# Fitting a minibinder to an Empedobacter repeat protein

A phenylalanine on one of the target's helices lay beneath a cluster of aliphatic side chains from the binder. The target was a tetratricopeptide repeat protein from Empedobacter, and the binder was a helical miniprotein of 63 residues.

Target sequence: MRKILLMWLMLYGSFIGFAQSDSIKIKNLYEEAKTNVYKDPKQAIKQIDVLINHSNINAKQLVDIYFLKSTAYSNLRDNEKALEYLNKTYELVNVLENKGQKVAAFHRISSIYHSLKLYDKSLVYLNEAEKTIQNLENRQEKLESVAYNYTVRGLIFKDLNNTNSAINYFNKAIRSYNQIENSFVANSNKSVI

Starting binder: DESVDDILLRIVGILLRRYGRNSDDDDEARRRYRELKRRALRDPSQQPEVFYDPYFDRRDSDD

Predicted complex (target, then binder):
């Protein structure tokens, strides 16, 4: 009894200490990789490969990591590998339970397709995000997500040299962000604002 | 009239103020804004133009 308890305490203490130190190292490595996907994409991929092999990665964290790897390969102009890890990101969307996490994943997928100049596919995932946004309950989160959705649509039309559509979508994005600000300012006098 | 690039830079500014606030000082915020501006107004380099991801810096939680 006492030997089993001591063994359990040693295993538990080692696990907690390892998990805390490991969690800090994983967070720091992830933050470095986020910077390096733009500054040194090859180094970012090495850092991401260490993160992927970590045994305690949940589905949300794996989505974040696959998105970073896709971004790094897109920055290297390795479109085949960028698409490979984008597809891995997509495969995980259905296991995300949080609607906000699903919206984020769809927007990330659409942004990678935009960067690859695959505009039709980018629009597909903007439409998927839009459907999920309709089901968000938090008004501020909804307005932020709508604004970002318009922003990426504007980027697509800017890339297509359709300046009028780009400006229209960017202005819609700004109006959505301004509704958040105006709601904050108007708290004290709702009838006026 | 405001150009498409000027309007996009206003969006970049909004995103930095709302979602990039984890920066601890003004110099880092300015550096981050210049970096985001460069990516947003991207010249035709070989670098991809993966736009600012607000979820990247403001996910569930912190810490």
């Amino acid at each position: 009894m006492r030997k089993i308890l001591l063994m359990w305490l040693m295993l538990y203490g080692s696990f907690i200490g390892f998990a805390q130190s490991d969690s800090i190292k994983i967070k720091n490595l992830y933050e470095e990789a986020k910077t390096n996907v733009y500054k040194d994409p090859k180094q970012a991929i090495k850092q991401i490969d260490v993160l992927i092999n970590h045994s305690n990665i949940n589905a949300k964290q794996l989505v974040d990591i696959y998105f970073l790897k896709s971004t790094a390969y897109s920055n290297l102009r390795d479109n085949e590998k960028a698409l490979e890890y984008l597809n891995k990101t997509y495969e995980l969307v259905n296991v995300l339970e949080n609607k906000g996490q699903k919206v984020a994943a769809f927007h990330r997928i659409s942004s990678i397709y935009h960067s690859l100049k695959l505009y039709d596919k980018s629009l597909v995932y903007l439409n998927e995000a839009e459907k999920t946004i309709q089901n968000l309950e938090n008004r501020q989160e909804k307005l932020e997500s709508v604004a970002y959705n318009y922003t990426v649509r504007g980027l697509i039309f800017k890339d297509l040299n359709n300046t009028n559509s780009a400006i229209n979508y960017f202005n819609k994005a700004i109006r959505s962000y301004n509704q958040i600000e105006n709601s904050f300012v108007a708290n004290s006098n709702k009838s006026v604002i | 009239d405001e150009s498409v690039d000027d309007i996009l830079l206003r969006i970049v500014g909004i995103l930095l103020r709302r979602y990039g606030r984890n920066s601890d000082d003004d110099d880092e915020a300015r550096r981050r804004y210049r970096e985001l501006k460069r990516r947003a107004l991207r010249d035709p380099s070989q670098q991809p133009e993966v736009f600012y991801d607000p979820y990247f810096d403001r996910r569930d939680s912190d810490d």

The binder's first helix covered that phenylalanine, F170, while its third helix reached from target L155 and Y148 across to F67 and K34. Every structure and binding outcome here was predicted by computation, and none was measured. Each round altered the working design, meaning the best binder so far.

## The third helix and target K34

Round 1 changed Q to N at position 46 and F to W at position 56. Binder Q46 had no steady partner, whereas F56 lay against target K34, F67 and L68. With these substitutions, predicted affinity fell sharply. No reliable pose emerged; tryptophan may have been too bulky, although its effect was not isolated.

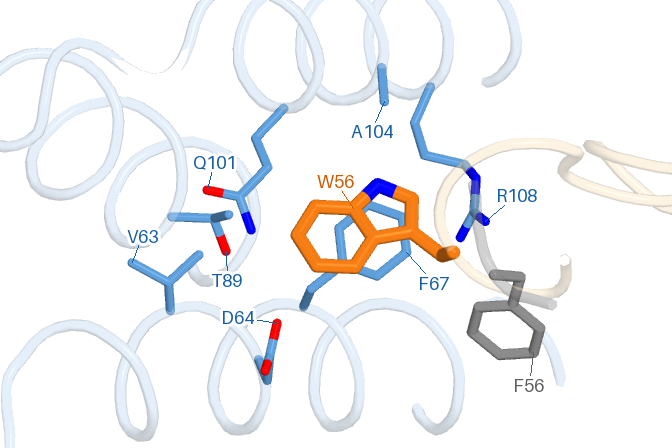
F to W at position 56, with the old side chain gray, the new one orange and target residues, including D64, F67 and R108, blue. The close-ups each come from a single predicted structure, whose polar contacts are dashed; the text follows the consensus of the predictions, so the two can differ.

Round 2 changed R to L at position 39 and D to E at position 57. Binder R39 had rested on target Y38, and D57 had no lasting contact. Binding-wise, the variant was predicted to be impaired. In a shifted pose, L39 left Y38, and E57 formed a salt bridge with target K34 but approached the negatively charged E31. Repulsion may have offset the new attraction.

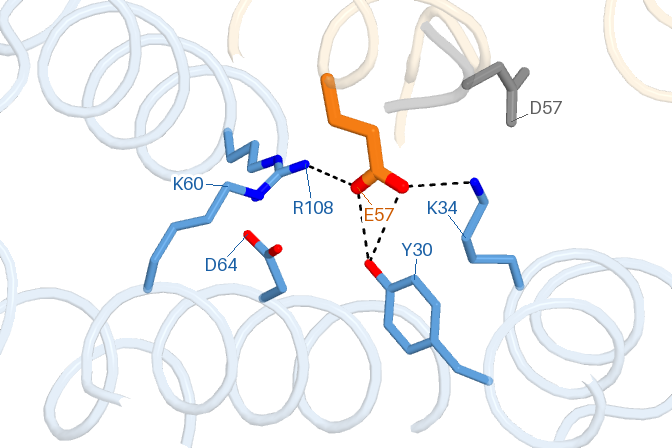
D to E at position 57 near target Y30, K34 and R108, with the old binder laid onto the new pose.

## The first helix and the target's central surface

Round 3 changed I to M at position 7 and V to L at position 50. Binder I7 had touched target I167 and F170, and V50 had touched T71. With both in place, modelled binding was weaker than for the working design. The binder moved, M7 kept its partners and added target N171, and L50 lost T71. The shorter, beta-branched originals perhaps fitted more snugly.

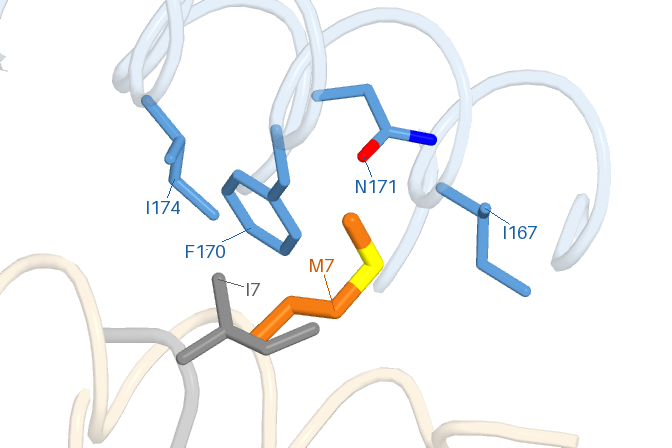
I to M at position 7, with target I167, F170, N171 and I174.

Round 4 changed L to M at position 15 and R to H at position 18. Binder L15 had grazed target Y177, while R18 paired with E144 and leaned on I180. The substitutions appeared to impair predicted binding severely. The variant could not be placed with confidence, possibly because histidine, short and mostly neutral, could not replace arginine's salt bridge.

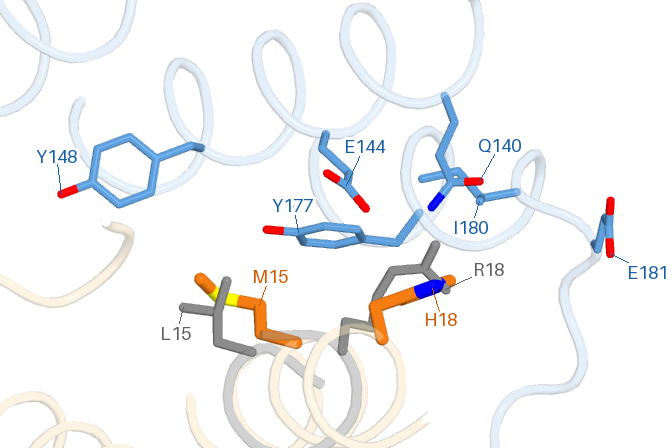
R to H at position 18 and L to M at position 15, with target E144, Y177 and I180.

Round 5 changed S to I at position 45 and D to E at position 53. Binder S45 had no regular partner; D53 touched target F67 and formed a salt bridge with R108. Judged against the working design, the pair conferred greatly diminished computed binding. I45 only brushed target S111, H114 and S115, and E53 lay against K34 as the pose shifted. The longer acid may have suited the original geometry poorly.

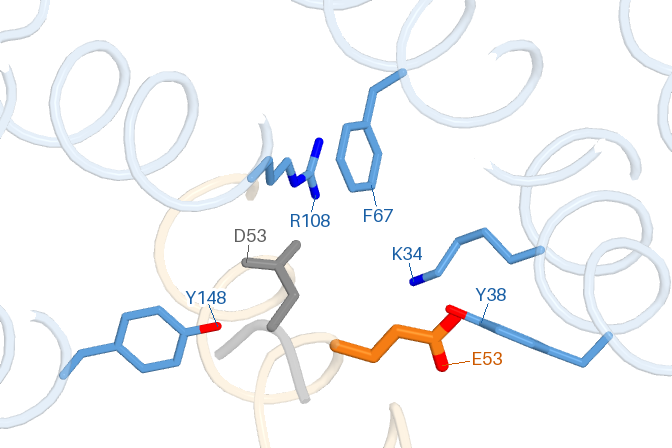
D to E at position 53, with target K34, F67 and R108.

## Aromatic side chains along the interface

Round 6 changed R to T at position 18 and Y to W at position 19. Both original residues had engaged target E144, by a salt bridge and a hydrogen bond respectively. The prediction was a probable impairment, and a large one. No dependable pose was found. As in round 4, removing the positive charge beside E144 was a plausible cause.

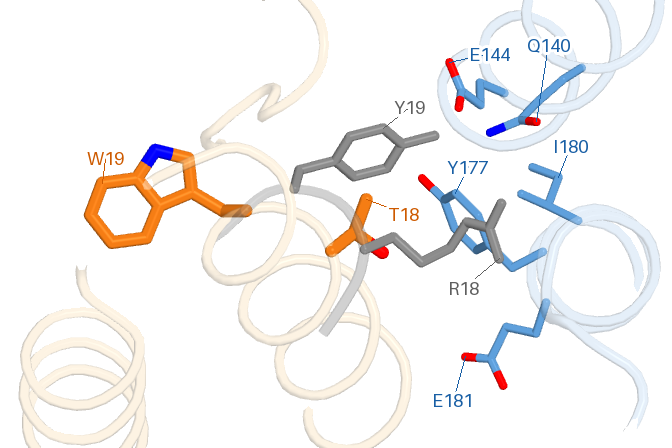
R to T at position 18 and Y to W at position 19, with target Q140, E144 and I180.

Round 7 changed E to Y at position 2 and Y to N at position 55. Binder E2 had just reached target I167, whereas Y55 lay against A104, H107 and R108 and hydrogen-bonded to H107. With these substitutions, expected affinity dropped steeply. The binder's placement was uncertain, but asparagine probably covered too little of the surface that tyrosine had occupied.

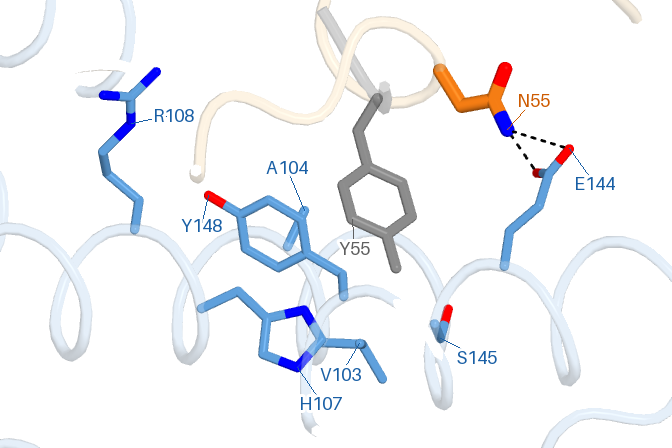
Y to N at position 55, with target A104, H107 and R108.

Round 8 changed R to E at position 39 and F to W at position 56. Binder R39 had met target Y38, and F56 had met K34, F67 and L68. In modelled binding, this variant was heavily impaired. The pose shifted, E39 held no partner, and W56 retained only F67. Both tryptophan variants had now fared badly, suggesting a preference for the smaller ring, though each carried a second substitution.

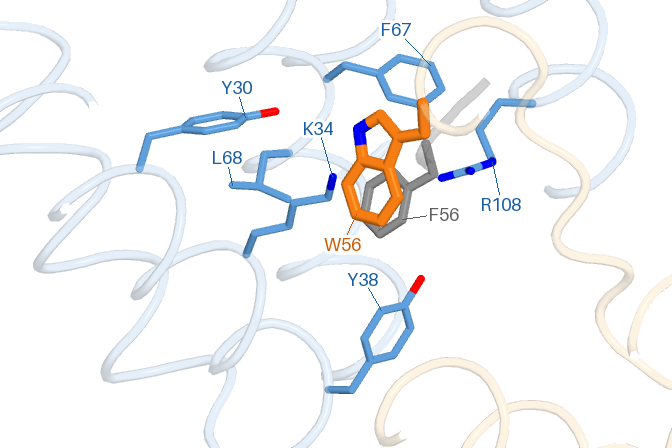
F to W at position 56, with target K34, Y38, F67 and L68.

Round 9 changed I to T at position 14 and Y to E at position 52. Binder I14 had sat against target I174 and Y177, and the backbone of Y52 hydrogen-bonded to Y148. With both in place, predicted binding was far weaker than for the working design. No convincing pose remained. Both replacements were smaller and more polar, which may have cost hydrophobic packing.

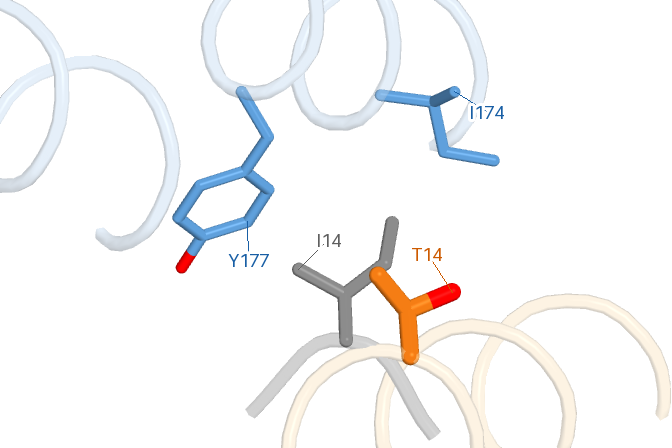
I to T at position 14 beside target I174 and Y177, with the variant laid onto the earlier design's pose.

## The end of the third helix and its tail

Round 10 changed P to A at position 54 and D to E at position 60. Binder P54 had touched target Y148, and D60, in the tail, had no steady contact. The pair appeared to improve computed binding, and both were carried forward.

A54 had no stable partner, but E60 hydrogen-bonded to target Y30 and formed salt bridges with K34 and R108, despite the nearby acids E31 and D64. The binder resettled, bringing its Y52 to target S111 and H114 while its Y19 and R39 lost contacts. Glutamate's reach, a more regular helix without proline, or both could have helped.

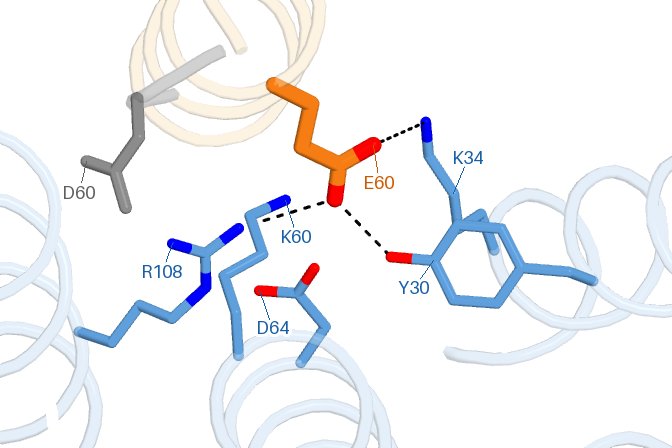
D to E at position 60 near target Y30, K34 and R108, with the old binder laid onto the new pose.

Round 11 changed D to Q at position 53 and D to F at position 57. In the new working design, D53 lay on target Y38, no longer paired with R108, and D57 formed a salt bridge with K34. Judged against that design, the substitutions conferred improved predicted binding and were kept.

Q53 stayed on Y38, while F57 spread across target K34, T35 and Y38. Another shift restored the hydrogen bond from binder Y19 to target E144. Laying a ring against tyrosine and lysine's hydrocarbon stem may have been worth more than the salt bridge, though glutamine could have contributed.

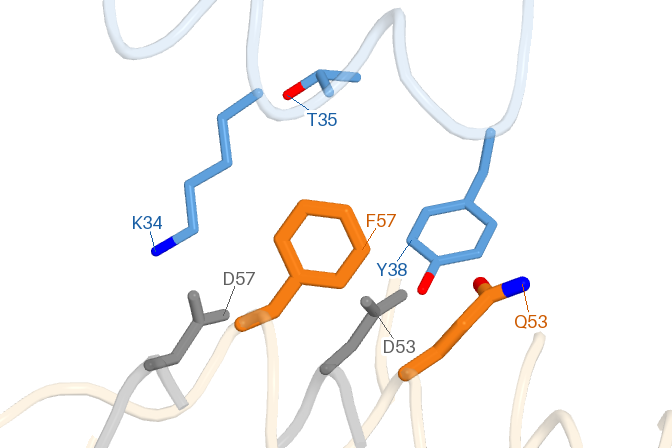
D to F at position 57 and D to Q at position 53, with target K34, T35 and Y38.

## Around target L155 and F170

Round 12 changed R to L at position 10 and F to I at position 51. Binder R10 had leaned on target I174, and F51 on Y148, T151 and L155. The computed verdict was a probable, severe impairment. No trustworthy pose was obtained; isoleucine perhaps could not span the surface that the ring had covered.

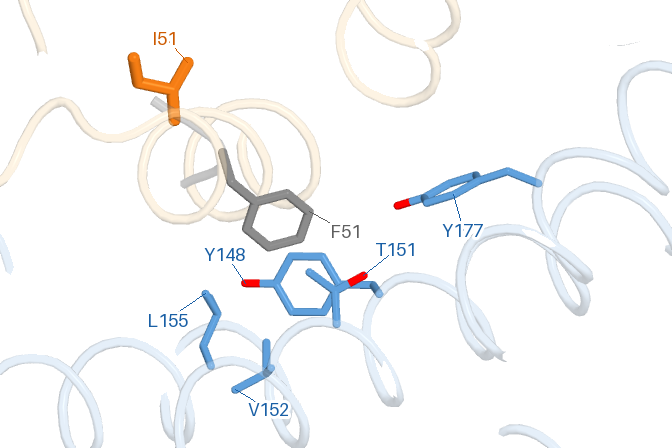
F to I at position 51 near target Y148, T151 and L155, with the variant laid onto the earlier design's pose.

Round 13 changed L to M at position 8 and Y to M at position 55. Binder L8 had touched target L155 and F170, and Y55 now rested on Y148. With the two methionines, predicted affinity fell a long way. Both kept those contacts, M8 adding target K158 and M55 adding E144, so local packing did not explain the result. A shift that pulled binder Y52 off target S111 and H114 may have mattered.

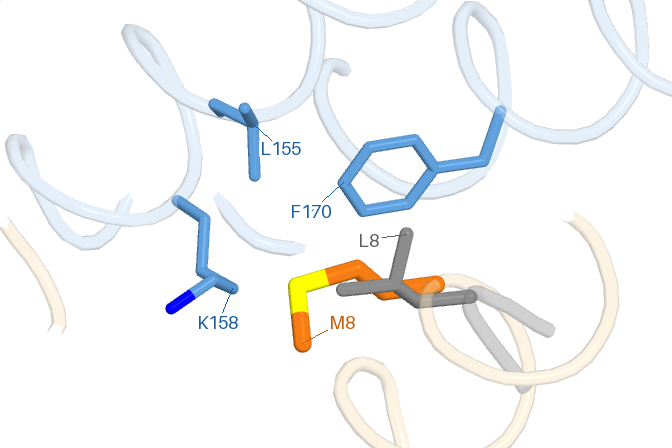
L to M at position 8, with target L155, K158 and F170.

Round 14 changed L to G at position 8 and R to Q at position 32. Binder L8 had bridged target L155 and F170, and R32 hydrogen-bonded to T35. Binding-wise, the variant was predicted to be greatly impaired. G8 scarcely reached F170, and Q32 only skimmed T35. Glycine likely left a cavity and loosened the helix, and the lost hydrogen bond may have added to the cost.

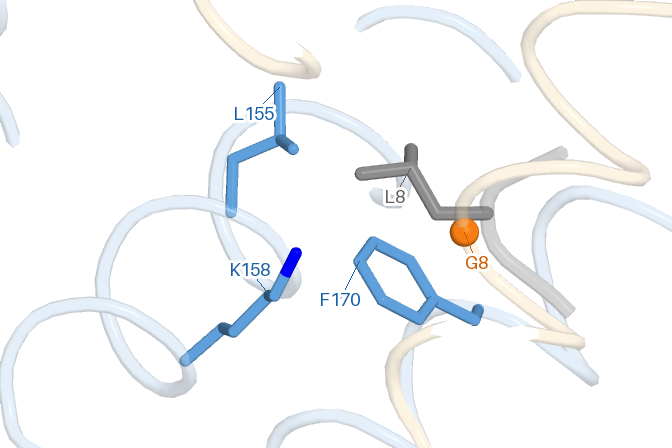
L to G at position 8, with target L155, K158 and F170.

Round 15 changed V to I at position 4 and F to L at position 57. Binder V4 had contacted target K158, I167 and F170, and F57 had covered K34, T35 and Y38. With both in place, modelled binding was weaker than for the working design. I4 kept the same partners while L57 held none, making the lost ring the likelier cause.

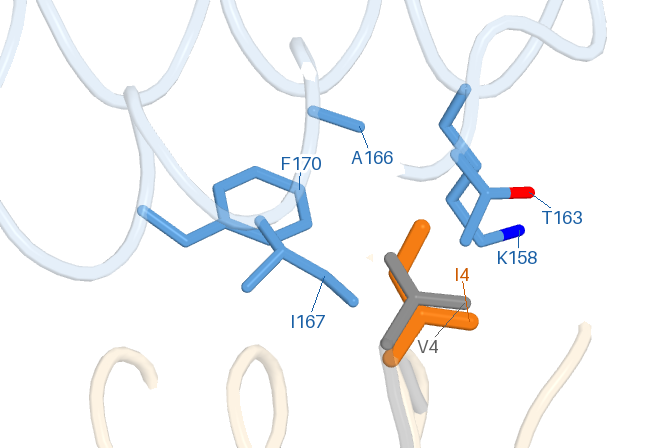
V to I at position 4, with target K158, I167 and F170.

## The whole interface

The best design came from round 11 and was predicted to bind far better than the start. It carried D to Q at position 53, P to A at position 54, D to F at position 57 and D to E at position 60.

Final binder: DESVDDILLRIVGILLRRYGRNSDDDDEARRRYRELKRRALRDPSQQPEVFYQAYFFRRESDD

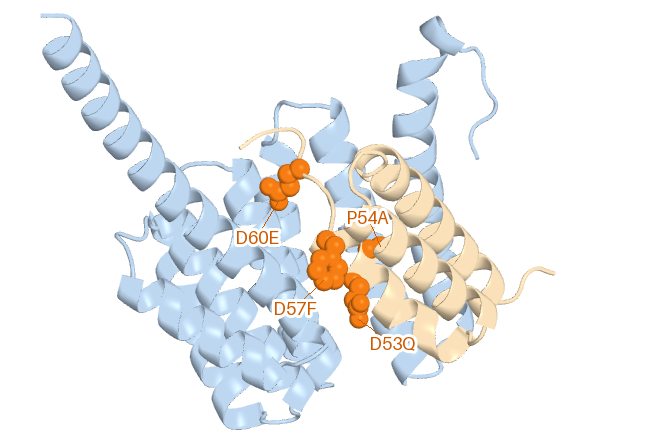
The final complex, with the target pale blue, the binder pale orange and side chains that differ from the start as orange spheres.

Because substitutions came in pairs, preferences at single positions remained inferences. On the binder's first helix, the predictions favored branched aliphatic residues at positions 4, 7, 8, 11 and 14, covering the target strip around F170, I174 and Y177. Complementary charges flanked them, with binder D5 meeting target K158 and binder R18 meeting target E144.

On the third helix, they favored aromatic residues: F51, Y52 and Y55 around target Y148, F56 on target F67 and L68, and F57 against target K34 and Y38. Glutamine at 53, alanine at 54 and glutamate at 60 accompanied the gains, although E60 was not among the final interface contacts. The models argued against tryptophan at 56, losing the positive charge at 18, putting glycine, methionine or polar residues in the aliphatic strip, and trading the third helix's rings for nonaromatic side chains.